Biochemist: The target is the chi subunit of DNA polymerase III from Gammaproteobacteria, and the binder is a nanobody.

Target sequence: MPQVEFYSIESQSDSSSDSSSDSKSDSSSGSKPEAKPSKLPIAHIVEVITRGYRKGQKIFINAESKYQAEMLDEKLWTQDAKSFLPHQLVGEDENTKPPIEIGFGQNPSIRADILINLADEVPAFYQPMKWIFEYAYGDEEKKEKARAKFRFYRQQNCLINHRKISG

Starting nanobody: EVQLVESGGGVVQPGGSLRLSCAASGFTFSNYGMSWVRQAPGKGPEWVSSIGPKFGTTLYADSVKGRFTISRDNSKNTLYLQMNSLRPEDTALYYCARDVRRGGRPHMDYSSQGTLVTVSS

Where do they meet?

Structural biologist: At a helical stretch of the target carrying Tyr67, Glu74, Trp77 and Thr78, and the loops and strand that follow. Every structure and outcome here is computed, with nothing measured in an assay. Numbering runs sequentially along each chain, not by an antibody scheme.

Biochemist: In the first trial, does the nanobody bind better with Gly52 to Ala?

Structural biologist: No, it is predicted to bind worse. Gly52 only grazes the target's Glu74 and Thr78, and with alanine the binder cannot be placed reliably. There may be little room for even a methyl group.

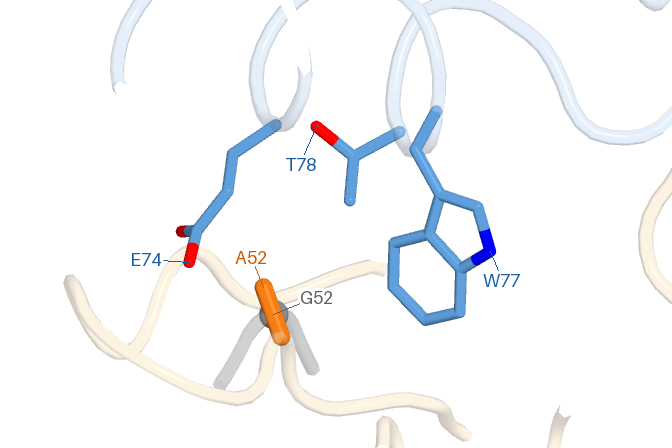
Gly52 to Ala, with the old residue gray, the new one orange, and target Glu74, Trp77 and Thr78 blue. The close-ups each come from a single predicted structure, whose polar contacts are dashed; the text follows the consensus of the predictions, so the two can differ.

Biochemist: What does Phe55 to Val do to target engagement?

Structural biologist: Predicted engagement is far weaker. Phe55 lies against target Tyr67, Glu70, Met71 and Glu74, and its backbone hydrogen-bonds to Glu74. Valine gives no dependable complex, perhaps because it cannot span that surface.

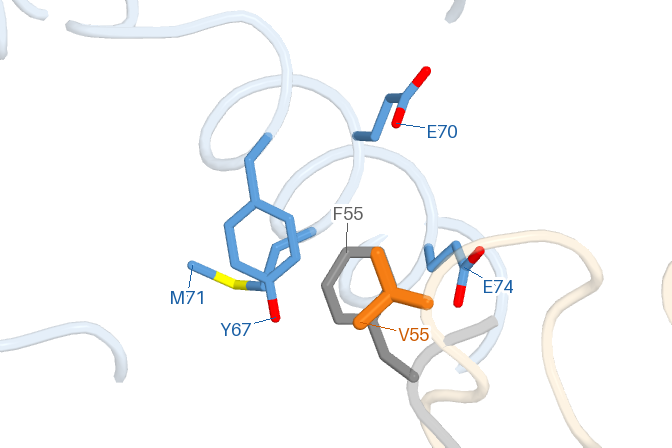
Phe55 to Val beside target Tyr67, Glu70, Met71 and Glu74.

Biochemist: Does the Gly33 to Phe variant bind more tightly than the starting design?

Structural biologist: Yes, more tightly in the prediction, and it becomes the working design. Glycine makes no steady contact, whereas the ring rests on target Glu74, Trp77 and Thr78, apparently filling a gap. The binder's Arg101 loses its salt bridges to target Asp73 and Glu92, and its hydrogen bond moves from the backbone of His87 to that of Trp77.

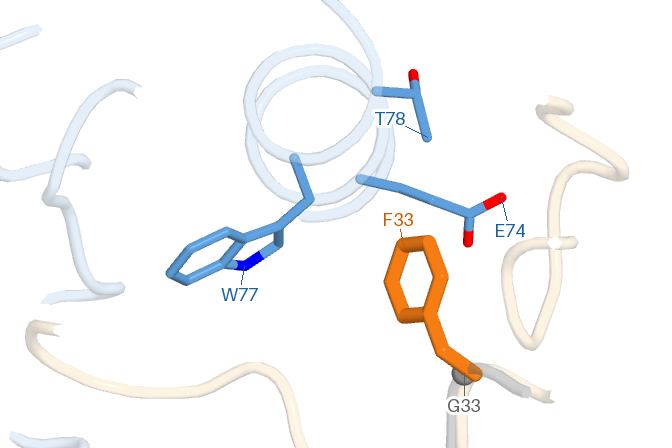
Gly33 to Phe beside target Glu74, Trp77 and Thr78.

Biochemist: With Arg105 to Phe, would the binder hold on more firmly?

Structural biologist: No, the modelled hold is about the same, so arginine stays. Arg105 now only brushes target Phe84, and phenylalanine only brushes Trp77, so neither seems to contribute much.

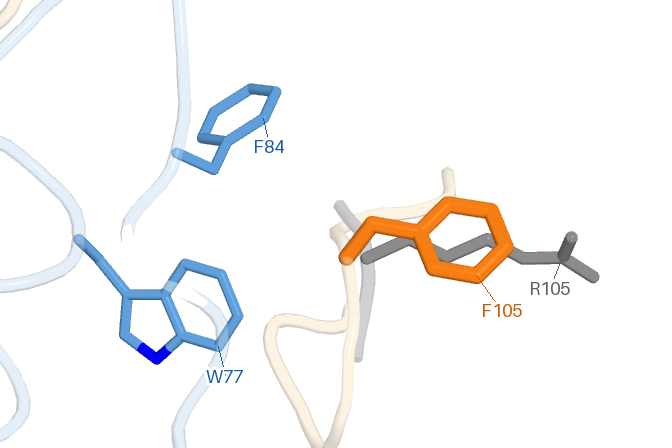
Arg105 to Phe near target Trp77 and Phe84.

Biochemist: Does Phe33 to Arg retain less affinity than the working design?

Structural biologist: Yes, less predicted affinity. Arginine still touches target Trp77 and Thr78 and hydrogen-bonds to the Trp77 backbone, but stops packing against Glu74. Even with salt bridges gained elsewhere, it seems a poor substitute for the ring.

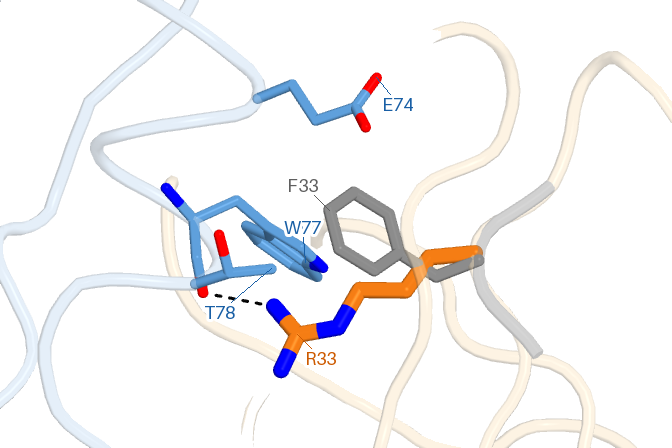
Phe33 to Arg beside target Glu74, Trp77 and Thr78.

Biochemist: Is binding better with Phe55 to Arg?

Structural biologist: No, it is computed to be far worse, with no trustworthy placement. Target Glu70 and Glu74 might seem to invite a positive charge, but the ring's packing against them, Tyr67 and Met71 probably matters more.

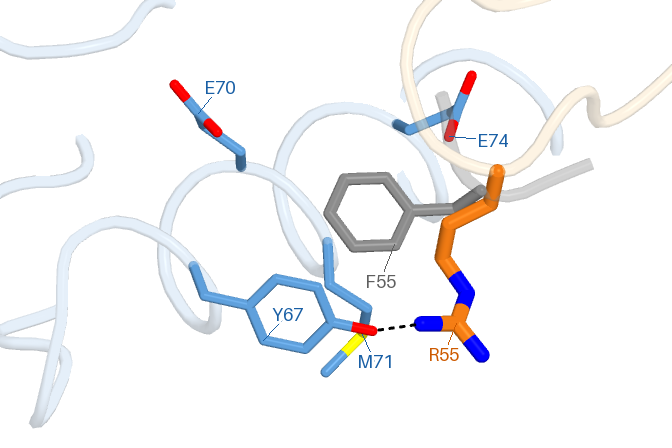
Phe55 to Arg beside target Tyr67, Glu70, Met71 and Glu74.

Biochemist: What do you expect for engagement from Phe55 to Lys?

Structural biologist: Far weaker predicted engagement, and no settled binding arrangement. Lysine's flexible, charged chain presumably cannot replace a flat hydrophobic face against the target helix.

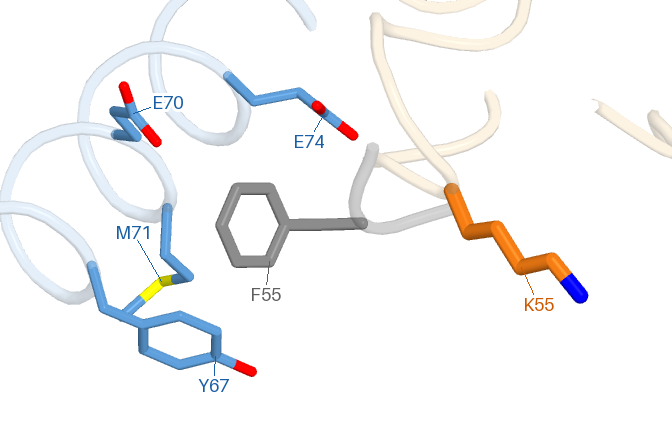
Phe55 to Lys, laid onto the earlier design's pose, with target Tyr67, Glu70, Met71 and Glu74.

Biochemist: Does Phe55 to Val, this time with Phe33 present, bind more tightly than the working design?

Structural biologist: No, far less tightly by prediction, again without a reliable complex. The extra packing at binder position 33 does not appear to cover for the lost ring.

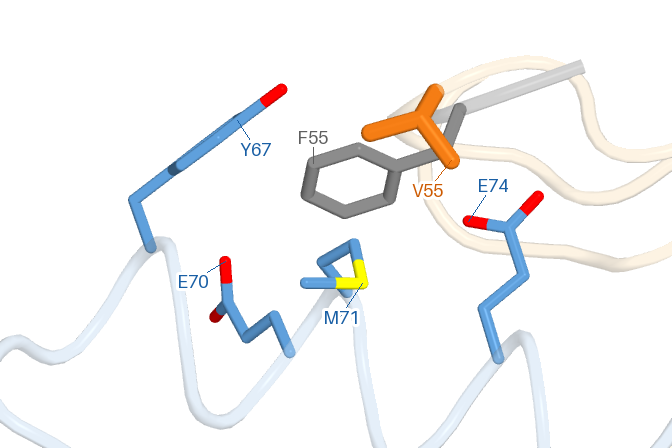
Phe55 to Val with target Tyr67, Glu70, Met71 and Glu74.

Biochemist: Would Gly103 to Thr give a firmer hold?

Structural biologist: No, the expected hold is much weaker. Gly103 skims target Trp77, Pro86, His87, Gln88, Glu92, Thr96 and Pro98, while threonine leaves the binder's position uncertain. Its branched side chain may crowd this spot or distort the loop.

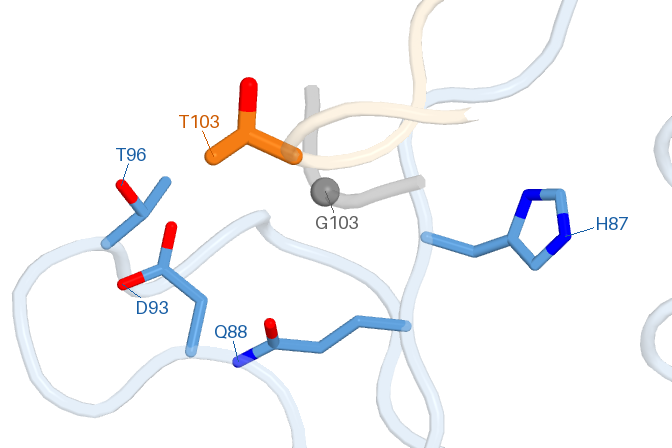
Gly103 to Thr near target His87, Gln88, Asp93 and Thr96.

Biochemist: Does the Phe33 to Trp swap cost affinity?

Structural biologist: No, predicted affinity is about the same, and phenylalanine stays. Tryptophan keeps the packing against target Glu74 and Trp77 but not Thr78, while other contacts shift. Either aromatic ring seems to serve.

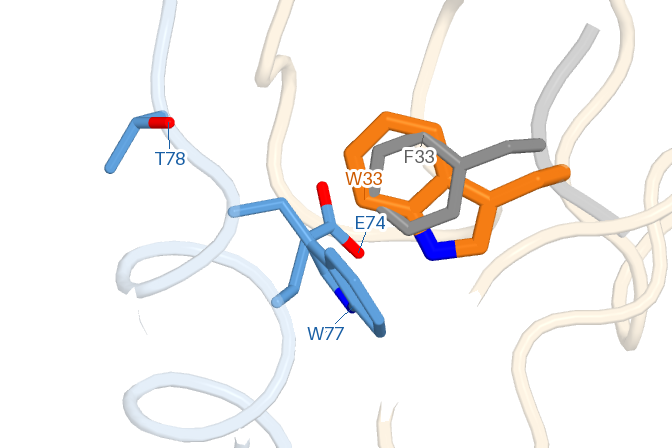
Phe33 to Trp beside target Glu74, Trp77 and Thr78.

Biochemist: Does the nanobody bind better with Arg101 to Tyr?

Structural biologist: No, predicted binding is far worse. Arg101 lies against target Trp77 and hydrogen-bonds to its backbone, and with tyrosine no convincing complex emerges. A rigid, neutral ring probably cannot do both jobs.

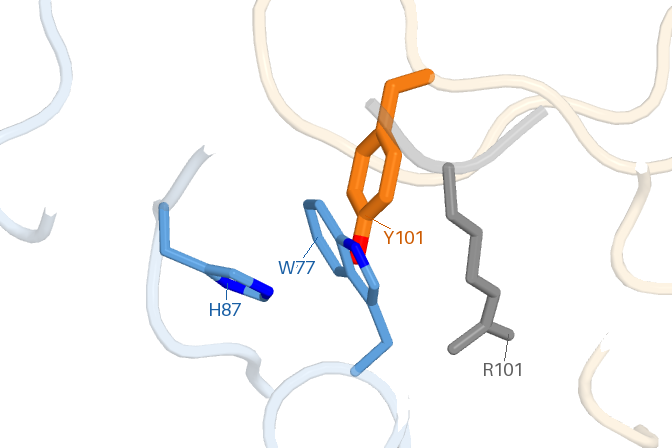
Arg101 to Tyr, laid onto the earlier design's pose, with target Trp77 and His87.

Biochemist: How does Gly103 to Trp affect engagement?

Structural biologist: Modelled engagement is weaker. Where glycine makes glancing contacts, tryptophan presses against target Pro86, Thr96 and Pro98. However, target Trp77 loses its hydrogen bond from binder Arg101 and its packing with Pro106, suggesting a displaced loop. Threonine fares worse, so size alone is not the explanation.

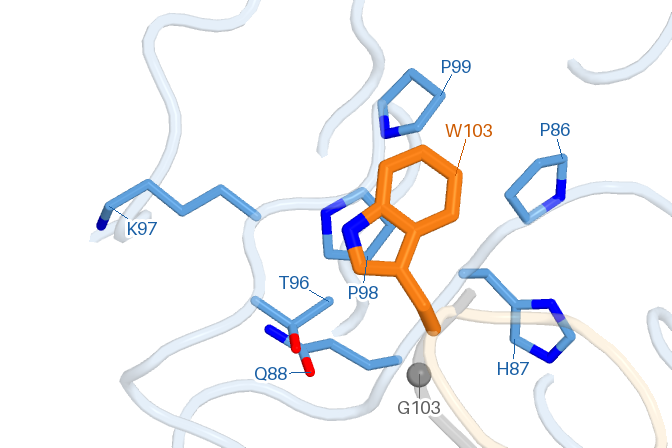
Gly103 to Trp near target Pro86, His87, Gln88, Thr96 and Pro98.

Biochemist: Does the Arg101 to Ile variant bind more tightly?

Structural biologist: No, it is predicted to bind far less tightly and has no clear placement. Isoleucine's side chain cannot hydrogen-bond to target Trp77. As with tyrosine, arginine's reach and charged tip are probably missed.

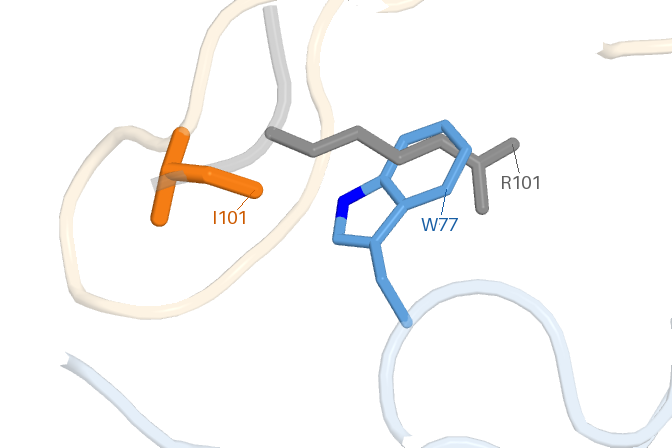
Arg101 to Ile beside target Trp77.

Biochemist: Would the binder hold more firmly with Gly52 to Asn?

Structural biologist: No, far less firmly in the prediction. Gly52 sits just within reach of target Glu74, and asparagine yields no credible complex. Together with the alanine trial, this suggests that the space or backbone shape requires glycine.

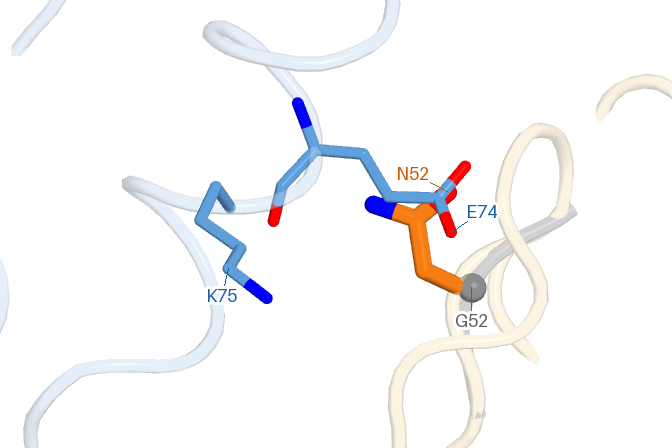
Gly52 to Asn, laid onto the earlier design's pose, with target Glu74 and Lys75.

Biochemist: Does Phe33 to Ser retain less affinity?

Structural biologist: Yes, computed affinity falls. Serine touches and hydrogen-bonds to target Trp77 but gives up Glu74 and Thr78. Binder Arg101 gains polar contacts with target Asp73 and His87, apparently too little to replace aromatic packing.

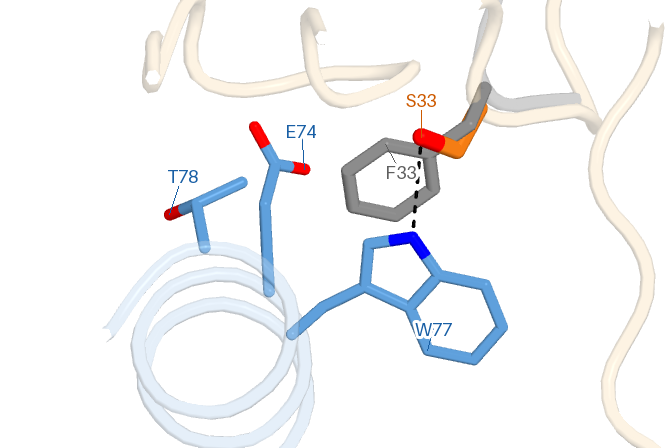
Phe33 to Ser beside target Glu74, Trp77 and Thr78.

Biochemist: Is binding better with Pro106 to Arg?

Structural biologist: Yes, predicted binding is better, and the swap joins the working design. Both residues pack against target Trp77 and Phe84. Binder Arg101 gains a salt bridge to target Asp73 and hydrogen bonds to His87. Meanwhile, Phe33 loses target Thr78, and the binder's Gly56 and Thr57 backbones lose their bonds to Glu74. These mixed changes do not clearly explain the gain.

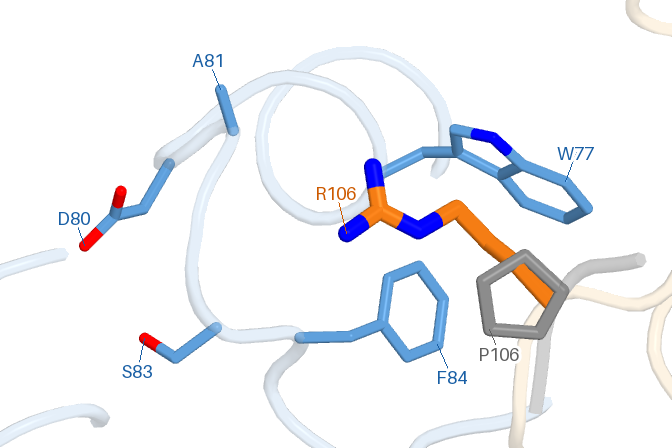
Pro106 to Arg near target Trp77, Asp80, Ala81, Ser83 and Phe84.

Biochemist: What is the consequence of Thr57 to Asn for engagement?

Structural biologist: Predicted engagement is stronger, so this swap is kept too. Like threonine, asparagine hydrogen-bonds to target Glu74 and touches Thr78, but it adds packing and a backbone bond to Glu74. Binder Gly56 regains its bond to that glutamate, and Phe33 its contact with target Thr78, while Arg101 trades target Asp73 and His87 for the Trp77 backbone. A better fit around Glu74 is a plausible reason.

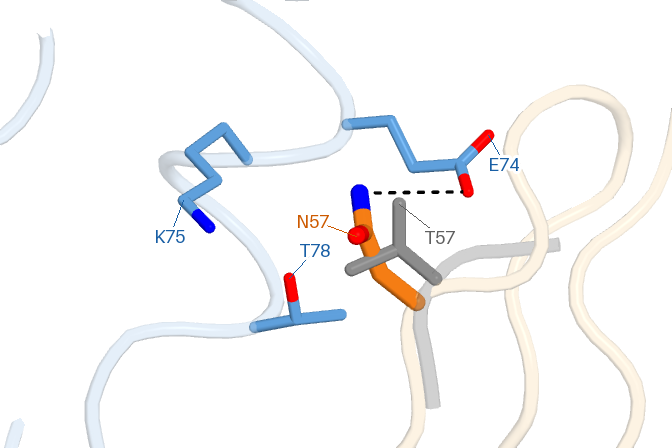
Thr57 to Asn beside target Glu74, Lys75 and Thr78.

Biochemist: Which design is best overall?

Structural biologist: The one combining Gly33 to Phe, Pro106 to Arg and Thr57 to Asn. It is predicted to bind far better than the start, with a confidently modelled interface.

Final nanobody: EVQLVESGGGVVQPGGSLRLSCAASGFTFSNYFMSWVRQAPGKGPEWVSSIGPKFGNTLYADSVKGRFTISRDNSKNTLYLQMNSLRPEDTALYYCARDVRRGGRRHMDYSSQGTLVTVSS

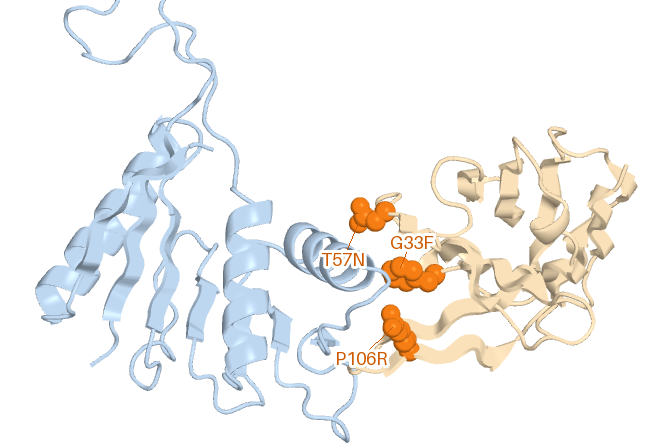
The final complex, with the target pale blue, the binder pale orange and the changed side chains as orange spheres.

Biochemist: So what does this target want from a binder?

Structural biologist: The predictions favor aromatic rings against its helix: Phe at binder position 55, and Phe or Trp at 33. They favor hydrogen bonds to target Glu74 from the backbone of binder residues 54 to 57, with Asn at 57. Around target Trp77 they favor Arg at binder positions 101 and 106, while 105 accepts either Arg or Phe.

They argue against adding side chains at the binder's Gly52 or Gly103, replacing either ring with something small or positively charged, and exchanging Arg101 for Tyr or Ile.